# Substitutions in a nanobody against FRMD4A

The target is human FERM domain-containing protein 4A (FRMD4A).

Target sequence: RRCQVHLLDDRKLELLVQPKLLAKELLDLVASHFNLKEKEYFGIAFTDETGHLNWLQLDRRVLEHDFPKKSGPVVLYFCVRFYIESISYLKDNATIELFFLNAKSCIYKELIDVDSEVVFELASYILQEAKGDFSSNEVVRSDLKKLPALPTQALKEHPSLAYCEDRVIEHYKKLNGQTRGQAIVNYMSIVESLPTYGVHYYAVKDKQGIPWWLGLSYKGIFQYDYHDKVKPRKIFQWRQLENLYFREKKFSVEVHDPRRASVTRRTFGHSGIAVHTWYACPALIKSIWAMAISQHQFYLDRK

Starting nanobody, numbered sequentially along the chain: DVQLVESGGGLVQPGGSLRLSCAASGFTFSSYAVGWFRQAPGKEREFIGAISGSGGSTYYAVSEKGRFTISRDNSKNTLYLQMNSLRPEDTAVYYCAKSEYDITYKVGGKTYYMDVWGQGTLVTVSS

Predicted starting complex, target first:
């Protein structure tokens, strides 16, 4: 079967995938393209028939996944799956560069909530990384047309493109003499401080039908008001979780709550166990559960 | 209606073995996790273990120390508990129970959320 793997640098890897190929073997092939050793942070994703993002299970064959029934090649994405608090924990430059490419993509696609002035500062680091020191306003304006540095929403919030370009130039002029590596580190330091960075968001509802965002990240599971992806209402740290389960349209977590000293006929073991439940279509519930399990295993296994 | 009926209880000598059965009806048995619990006189109901709908995953309470084996036969809609090396402390009413969920993922201590219970079967371990 023909497959397209979209890479983090906007390139595509075209493959004829044999029926026996394991997802792990596909990940290894893509990783070798980048000379990537720290593969544990990455995965291969696809959009299912319902429009939700899913991840290839490394121990399964690629073609055994439920891809959309469309003509043409299977579309796959090489992505960061497991975020970390800081790129300073990464051992290899190849890994750091892929995290940088991923962060640029997330900012450009408006997946991260970012103030416009921060976008302009981030764009200055993109220029420094790609082009080196500031030379002239005309060169910067030309380079900004070629680079995915300014997301559309940031441009719309201001009276002109020229205003936005001038703000970028002001930040860029301050960077004279920074190396490519320093620009990457400074870029990532800003992005890593953003509240929406590194969070996998899912649209869910409670038992009363009220919509929420459920966010999964290295810190745990977050519940947000539907209109505020930045400030969580509830935070469930991975170490606080006693159990995760799902059925059809519901996903539930059990957390230790020391203020709650009850044992019901249907729950056993721990004084102070609280249950939180969210609802969505069955396909999304399975995706949430699979992501939660993988995040929990990954982050509690790390030190 | 959803129903769970335990059988196989009785009197057994210390060191003996006993196999309990739980017949399920009124629901798609293979779609739900099921488990065993027990309650000794004057004590709280105690979790013994559980098995996933497919039978591929099992979980046992630490207290039983590997003397008990849970299995299911989805073609017969039956849950089993094989108990070996029985002790007087195992004397209790044994209950099977159905989870509302297809699968759970344990974090720390395992807790199963059960929505339907059987009536129980008495196991007495005595000389």
């Amino acid at each position: 079967r023909r497959c397209q793997v979209h890479l983090l640098d906007d390139r595509k890897l075209e493959l004829l995938v044999q029926p026996k190929l394991l997802a792990k073997e596909l990940l290894d092939l893509v990783a070798s393209h980048f000379n990537l050793k720290e593969k544990e942070y990455f995965g291969i994703a696809f959009t299912d028939e319902t429009g939700h993002l899913n991840w290839l299970q490394l121990d399964r064959r690629v073609l055994e996944h439920d891809f959309p029934k469309k003509s043409g090649p299977v579309v796959l994405y090489f992505c960061v799956r497991f975020y970390i608090e800081s790129i300073s924990y990464l051992k290899d430059n190849a890994t750091i560069e892929l995290f940088f490419l991923n962060a640029k993509s997330c900012i450009y696609k408006e997946l991260i909530d970012v103030d416009s002035e921060v976008v302009f500062e981030l764009a200055s680091y993109i220029l420094q990384e790609a082009k080196g020191d500031f030379s002239s306003n005309e060169v910067v304006r030309s380079d900004l047309k070629k680079l995915p540095a300014l997301p559309t929403q940031a441009l719309k919030e201001h009276p002109s493109l020229a205003y936005c370009e001038d703000r970028v130039i002001e930040h860029y002029k301050k960077l004279n003499g920074q190396t490519r590596g320093q620009a990457i580190v400074n870029y990532m330091s800003i992005v890593e401080s953003l509240p929406t960075y590194g969070v996998h968001y899912y649209a869910v509802k409670d038992k009363q039908g009220i919509p929420w965002w459920l966010g999964l990240s290295y810190k745990g599971i977050f519940q947000y008001d539907y209109h505020d992806k930045v400030k969580p209402r509830k935070i469930f740290q991975w170490r606080q979780l006693e159990n995760l389960y799902f059925r059809e349209k519901k996903f539930s977590v059990e957390v230790h709550d020391p203020r709650r000293a009850s044992v019901t006929r249907r729950t056993f073991g721990h004084s102070g166990i609280a249950v939180h439940t969210w609802y969505a279509c069955p396909a999304l519930i399975k995706s949430i559960w699979a992501m939660a399990i993988s995040q929990h295993q990954f982050y509690l296994d790390r030190k | 209606d959803v129903q769970l009926v335990e059988s196989g209880g009785g009197l057994v000598q210390p060191g003996g073995s006993l196999r309990l059965s739980c017949a399920a009806s009124g629901f798609t048995f293979s779609s739900y996790a099921v488990g065993w619990f027990r309650q000794a006189p004057g004590k709280e109901r105690e979790f013994i273990g559980a098995i996933s709908g497919s039978g591929g995953s099992t979980y046992y309470a630490v207290s039983e120390k590997g003397r008990f084996t849970i299995s299911r036969d989805n073609s017969k809609n039956t849950l089993y508990l094989q108990m070996n090396s029985l002790r007087p402390e195992d004397t209790a009413v044994y209950y099977c129970a159905k989870s509302e969920y297809d699968i759970t993922y344990k974090v720390g201590g395992k807790t199963y959320y059960m929505d339907v219970w059987g009536q129980g079967t008495l196991v007495t371990v005595s000389s």

Every structure and outcome here is a computed prediction, with nothing measured in a lab.

## Step 1: I103Y and V107I

Both substitutions enlarge side chains in the nanobody's CDR3 loop. The starting design has no reliable pose, so the contacts of Ile103 and Val107 are unknown. Predicted affinity afterward stands level with the poor start. The variant also lacks a trustworthy pose, and neither substitution is kept.

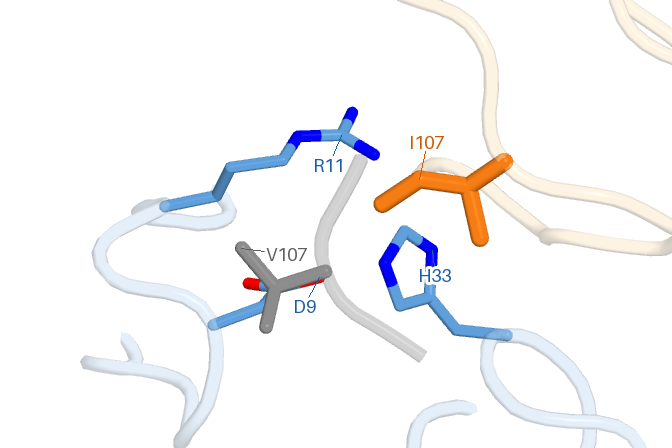
V107I near target Asp9, Arg11 and His33, with the old binder laid onto the new pose, the old side chain gray, the new one orange and target residues blue. The close-ups each come from a single predicted structure, whose polar contacts are dashed; the discussion ignores those that don't recur across predictions.

## Step 2: T104V, M114F and V116Y

CDR3, its contacts still unknown, loses a hydroxyl at Thr104 and gains two aromatic rings further along. For this variant, weak predicted binding persists. The pose stays uncertain, and the start remains the parent sequence.

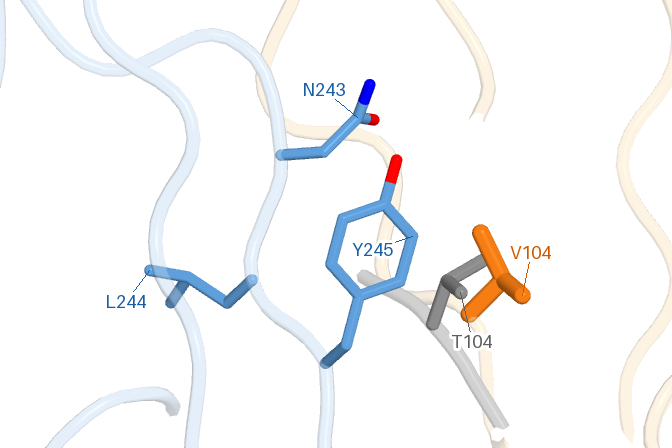
T104V beside target Asn243, Leu244 and Tyr245.

## Step 3: I103Y and K110R

Tyr103 now accompanies a swap that preserves the positive charge of CDR3's Lys110. Neither old residue has a known partner. What the pair produces is unaltered predicted binding, again without a credible pose, and both are dropped.

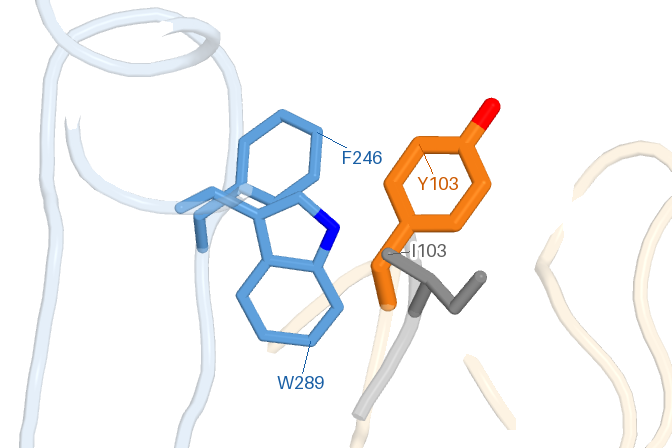
I103Y beside target Phe246 and Trp289.

## Step 4: S31D

Ser31 in CDR1, which cannot be placed against the target, becomes a negatively charged aspartate. We'd expect binding to be on par with the parent sequence's. There are no dependable contacts to interpret, and serine stays.

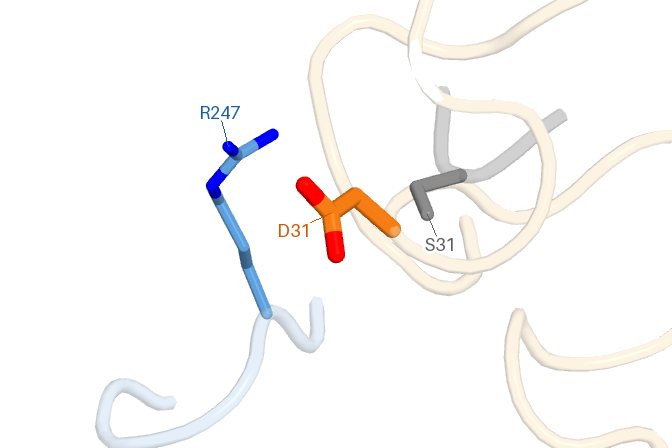
S31D beside target Arg247.

## Step 5: I103Y, K110R and Y112L

The substitutions from step 3 are joined by leucine in place of CDR3's Tyr112, whose contacts are also unknown. Against the parent sequence, the prediction is stronger binding, and all three carry forward.

Only Y112L separates this variant from step 3, so leucine makes the difference in this background, though it may need the other two. The pose is still too uncertain to say why.

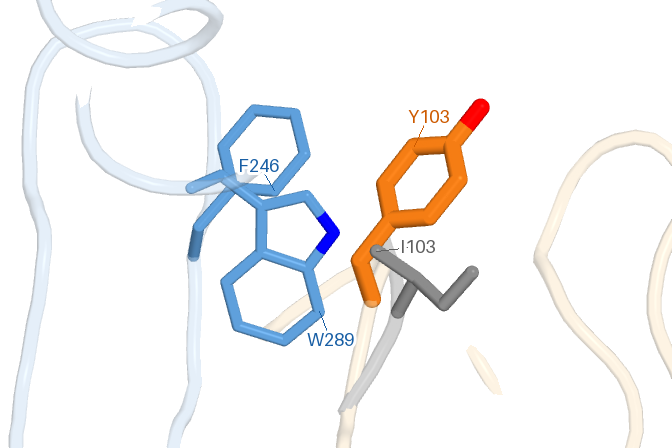
I103Y with target Phe246 and Trp289.

## Step 6: V107M, G109F, L112V and Y113V

In CDR3, Val107 and Gly109 grow while Leu112 and Tyr113 are trimmed to valine. None has established contacts. Predicted affinity stands below that of the parent sequence, so the set is discarded. Losing a flexible glycine or an aromatic ring might hurt, but no reliable pose supports either explanation.

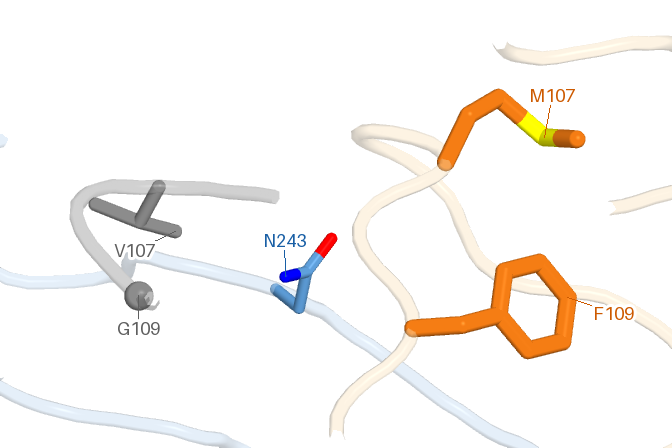
V107M and G109F near target Asn243, with the old binder laid onto the new pose.

## Step 7: Y105L, G108N and R110L

CDR3 gives up a ring at Tyr105, backbone freedom at Gly108 and a charge at Arg110, all without known partners. For this variant, the modelled strength of binding shrinks, and the parent sequence stays. With the pose unresolved and the substitutions combined, the loss cannot be assigned to one.

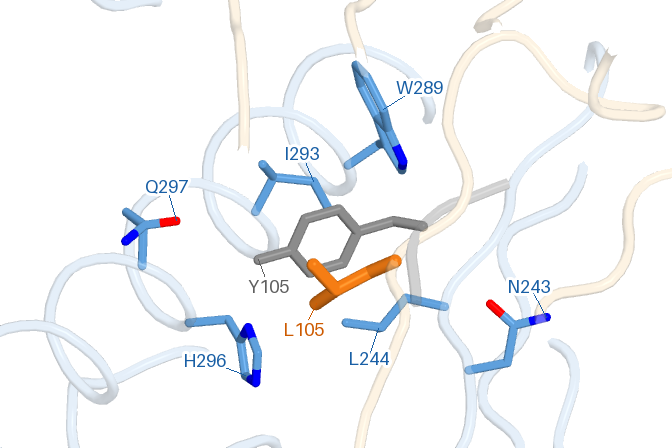
Y105L among target Asn243, Leu244, Trp289, Ile293, His296 and Gln297.

## Step 8: S57E, T104I, V107I and L112Y

Ser57 in CDR2 becomes glutamate, while CDR3 takes two isoleucines and recovers Tyr112. The old residues have no assignable contacts. The combination produces tighter predicted binding and becomes the parent sequence.

A credible pose now emerges. Binder Ile107 nestles against target Trp238, Leu241, Leu244 and His296, and forms a backbone hydrogen bond with target Glu242. Binder Ile104 rests on target Tyr245, while the binder's Tyr112 only grazes the surface and its Glu57 finds no lasting partner. Burial of the isoleucines plausibly helps, though no substitution is isolated here.

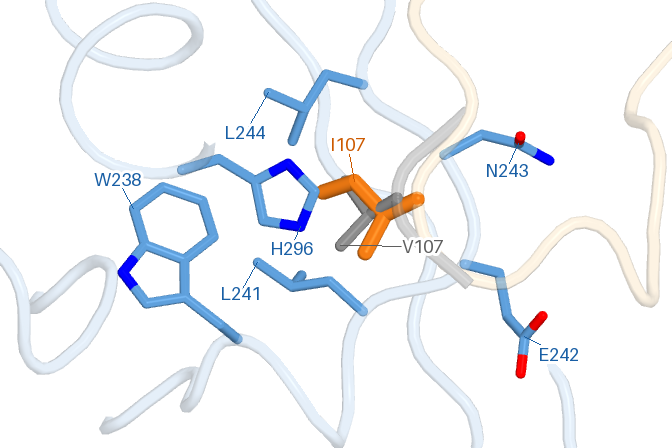
V107I among target Trp238, Leu241, Glu242, Asn243, Leu244 and His296.

## Step 9: E57S

Binder Glu57, which makes no consistent target contact, reverts to serine. We'd expect binding to be probably weaker than the parent sequence's, so glutamate stays.

Serine has no steady partner either. Elsewhere, binder Glu100 switches its salt bridge from target Lys250 to Arg266, and binder Tyr113 loses its packing against target Tyr245 and Val275. Any effect seems indirect.

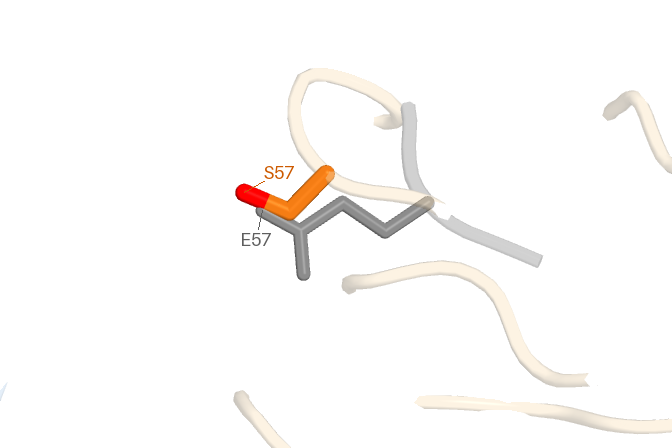
E57S, with no target residue close enough to draw.

## Step 10: E100Y

Glu100 in CDR3, which forms a salt bridge with target Lys250, becomes tyrosine. Against the parent sequence, predicted binding is far weaker, and the substitution is rejected.

The nanobody can no longer be placed with confidence. A bulky neutral ring cannot replace the charge pair, which suggests that this salt bridge helps anchor the loop.

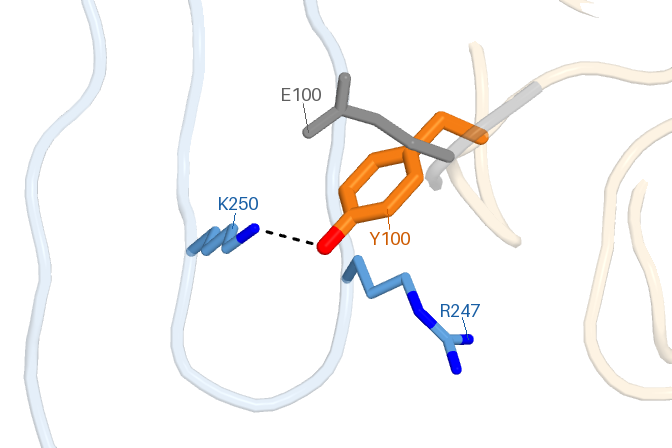
E100Y near target Arg247 and Lys250.

## Step 11: D102E and Y112L

In CDR3, Asp102 pairs its backbone with target Phe246 and forms a salt bridge with target Arg247. Binder Tyr112 merely brushes target Asn243, Tyr245 and Glu254. Predicted affinity after the two substitutions stands above that of the parent sequence, and both are kept.

Binder Glu102 retains the backbone bond and lies against target Arg247, but loses the salt bridge. Binder Leu112 packs against target Tyr245 and gains a backbone hydrogen bond with target Phe268. The smaller leucine may let the loop settle closer. That agrees with step 5, although the credit here cannot be divided.

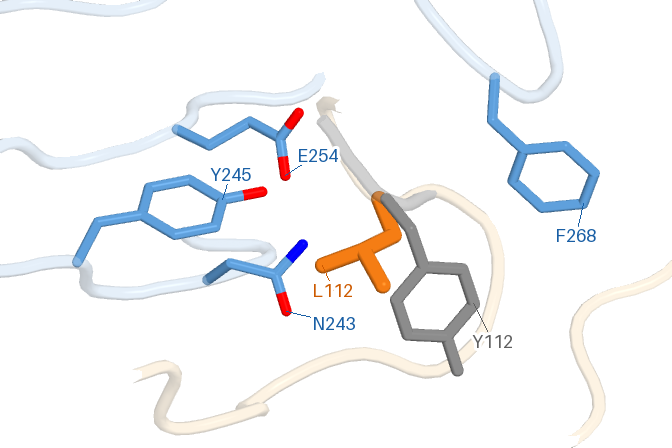
Y112L among target Asn243, Tyr245, Glu254 and Phe268.

## Step 12: S31D, A33I and G109S

In CDR1, Ser31 makes a backbone hydrogen bond to target Arg247 and Ala33 has no regular partner. CDR3's Gly109 skims target Glu242. For this variant, the predicted strength of binding holds about steady, and none of the substitutions is kept.

Binder Asp31 gains a salt bridge with target Arg247, and binder Ser109 a backbone hydrogen bond to target Glu242. However, that arginine loses a hydrogen bond from binder Tyr32 and packing from binder Tyr101, so gains and losses may cancel.

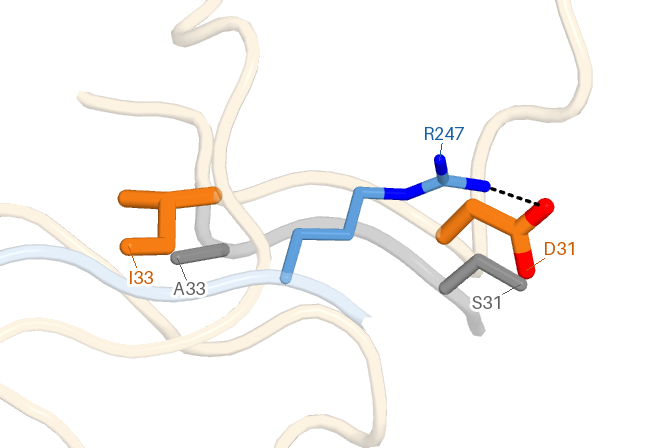
S31D and A33I with target Arg247.

## Step 13: E57S

Binder Glu57, still without a stable contact, reverts to serine in the newer parent sequence. This produces essentially unaltered predicted binding, and glutamate is retained.

Serine again stays unengaged, while binder Arg110 gains a salt bridge with target Glu242 and binder Lys106 loses its hydrogen bond to target Asn243. Together with step 9, this suggests that any benefit of glutamate depends on context.

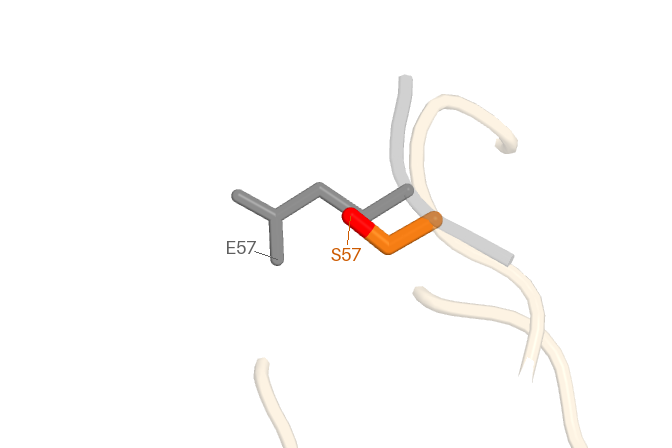
E57S, with no target residue within drawing distance.

## Step 14: A33I

CDR1's Ala33, which has no persistent target contact, now changes alone. We'd expect binding to be about on par with the parent sequence's, and alanine stays.

Isoleucine finds no partner either. Framework contacts appear with target Gly269 and Ser271, while some loop contacts with target Arg247 vanish. The extra bulk seems only to redistribute interactions.

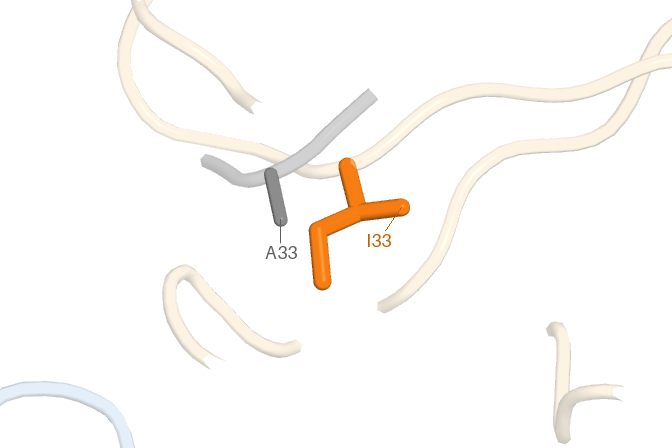
A33I, with no target residue near enough to show.

## What the predictions favor

The best design comes from step 11 and carries S57E, D102E, I103Y, T104I, V107I, K110R and Y112L. It is predicted to bind far better than the start, with moderate confidence in the interface.

Final sequence: DVQLVESGGGLVQPGGSLRLSCAASGFTFSSYAVGWFRQAPGKEREFIGAISGSGGETYYAVSEKGRFTISRDNSKNTLYLQMNSLRPEDTAVYYCAKSEYEYIYKIGGRTLYMDVWGQGTLVTVSS

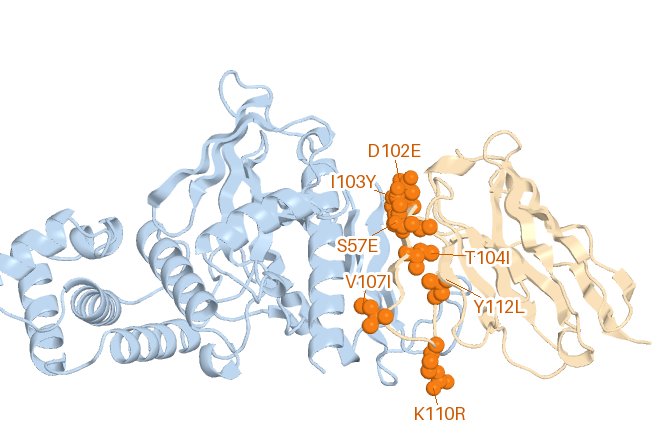
The final complex, with the target pale blue, the binder pale orange and side chains that differ from the start as orange spheres.

The predictions favor a CDR3 that pairs its backbone with the target strand from Glu242 to Phe246 and lays hydrophobic side chains alongside. Binder Tyr103 covers target Phe246 and Trp289, while binder Tyr105 and Ile107 both reach target Leu244 and His296. The binder's Tyr101, Ile104, Leu112 and Tyr113 gather around target Tyr245, with leucine apparently preferred over tyrosine at 112. Nanobody framework residues Phe37, Arg45, Phe47 and Trp117 surround target Phe268.

Among charges, the clearest preference is for glutamate at binder position 100, facing target Lys250. A salt bridge to target Arg247 appears optional, and bulk at binder position 33 brings no predicted gain. The predictions disfavor tyrosine at 100, as well as the combinations that replace the binder's Tyr105 or Tyr113 along with a CDR3 glycine, though those individual costs remain untested.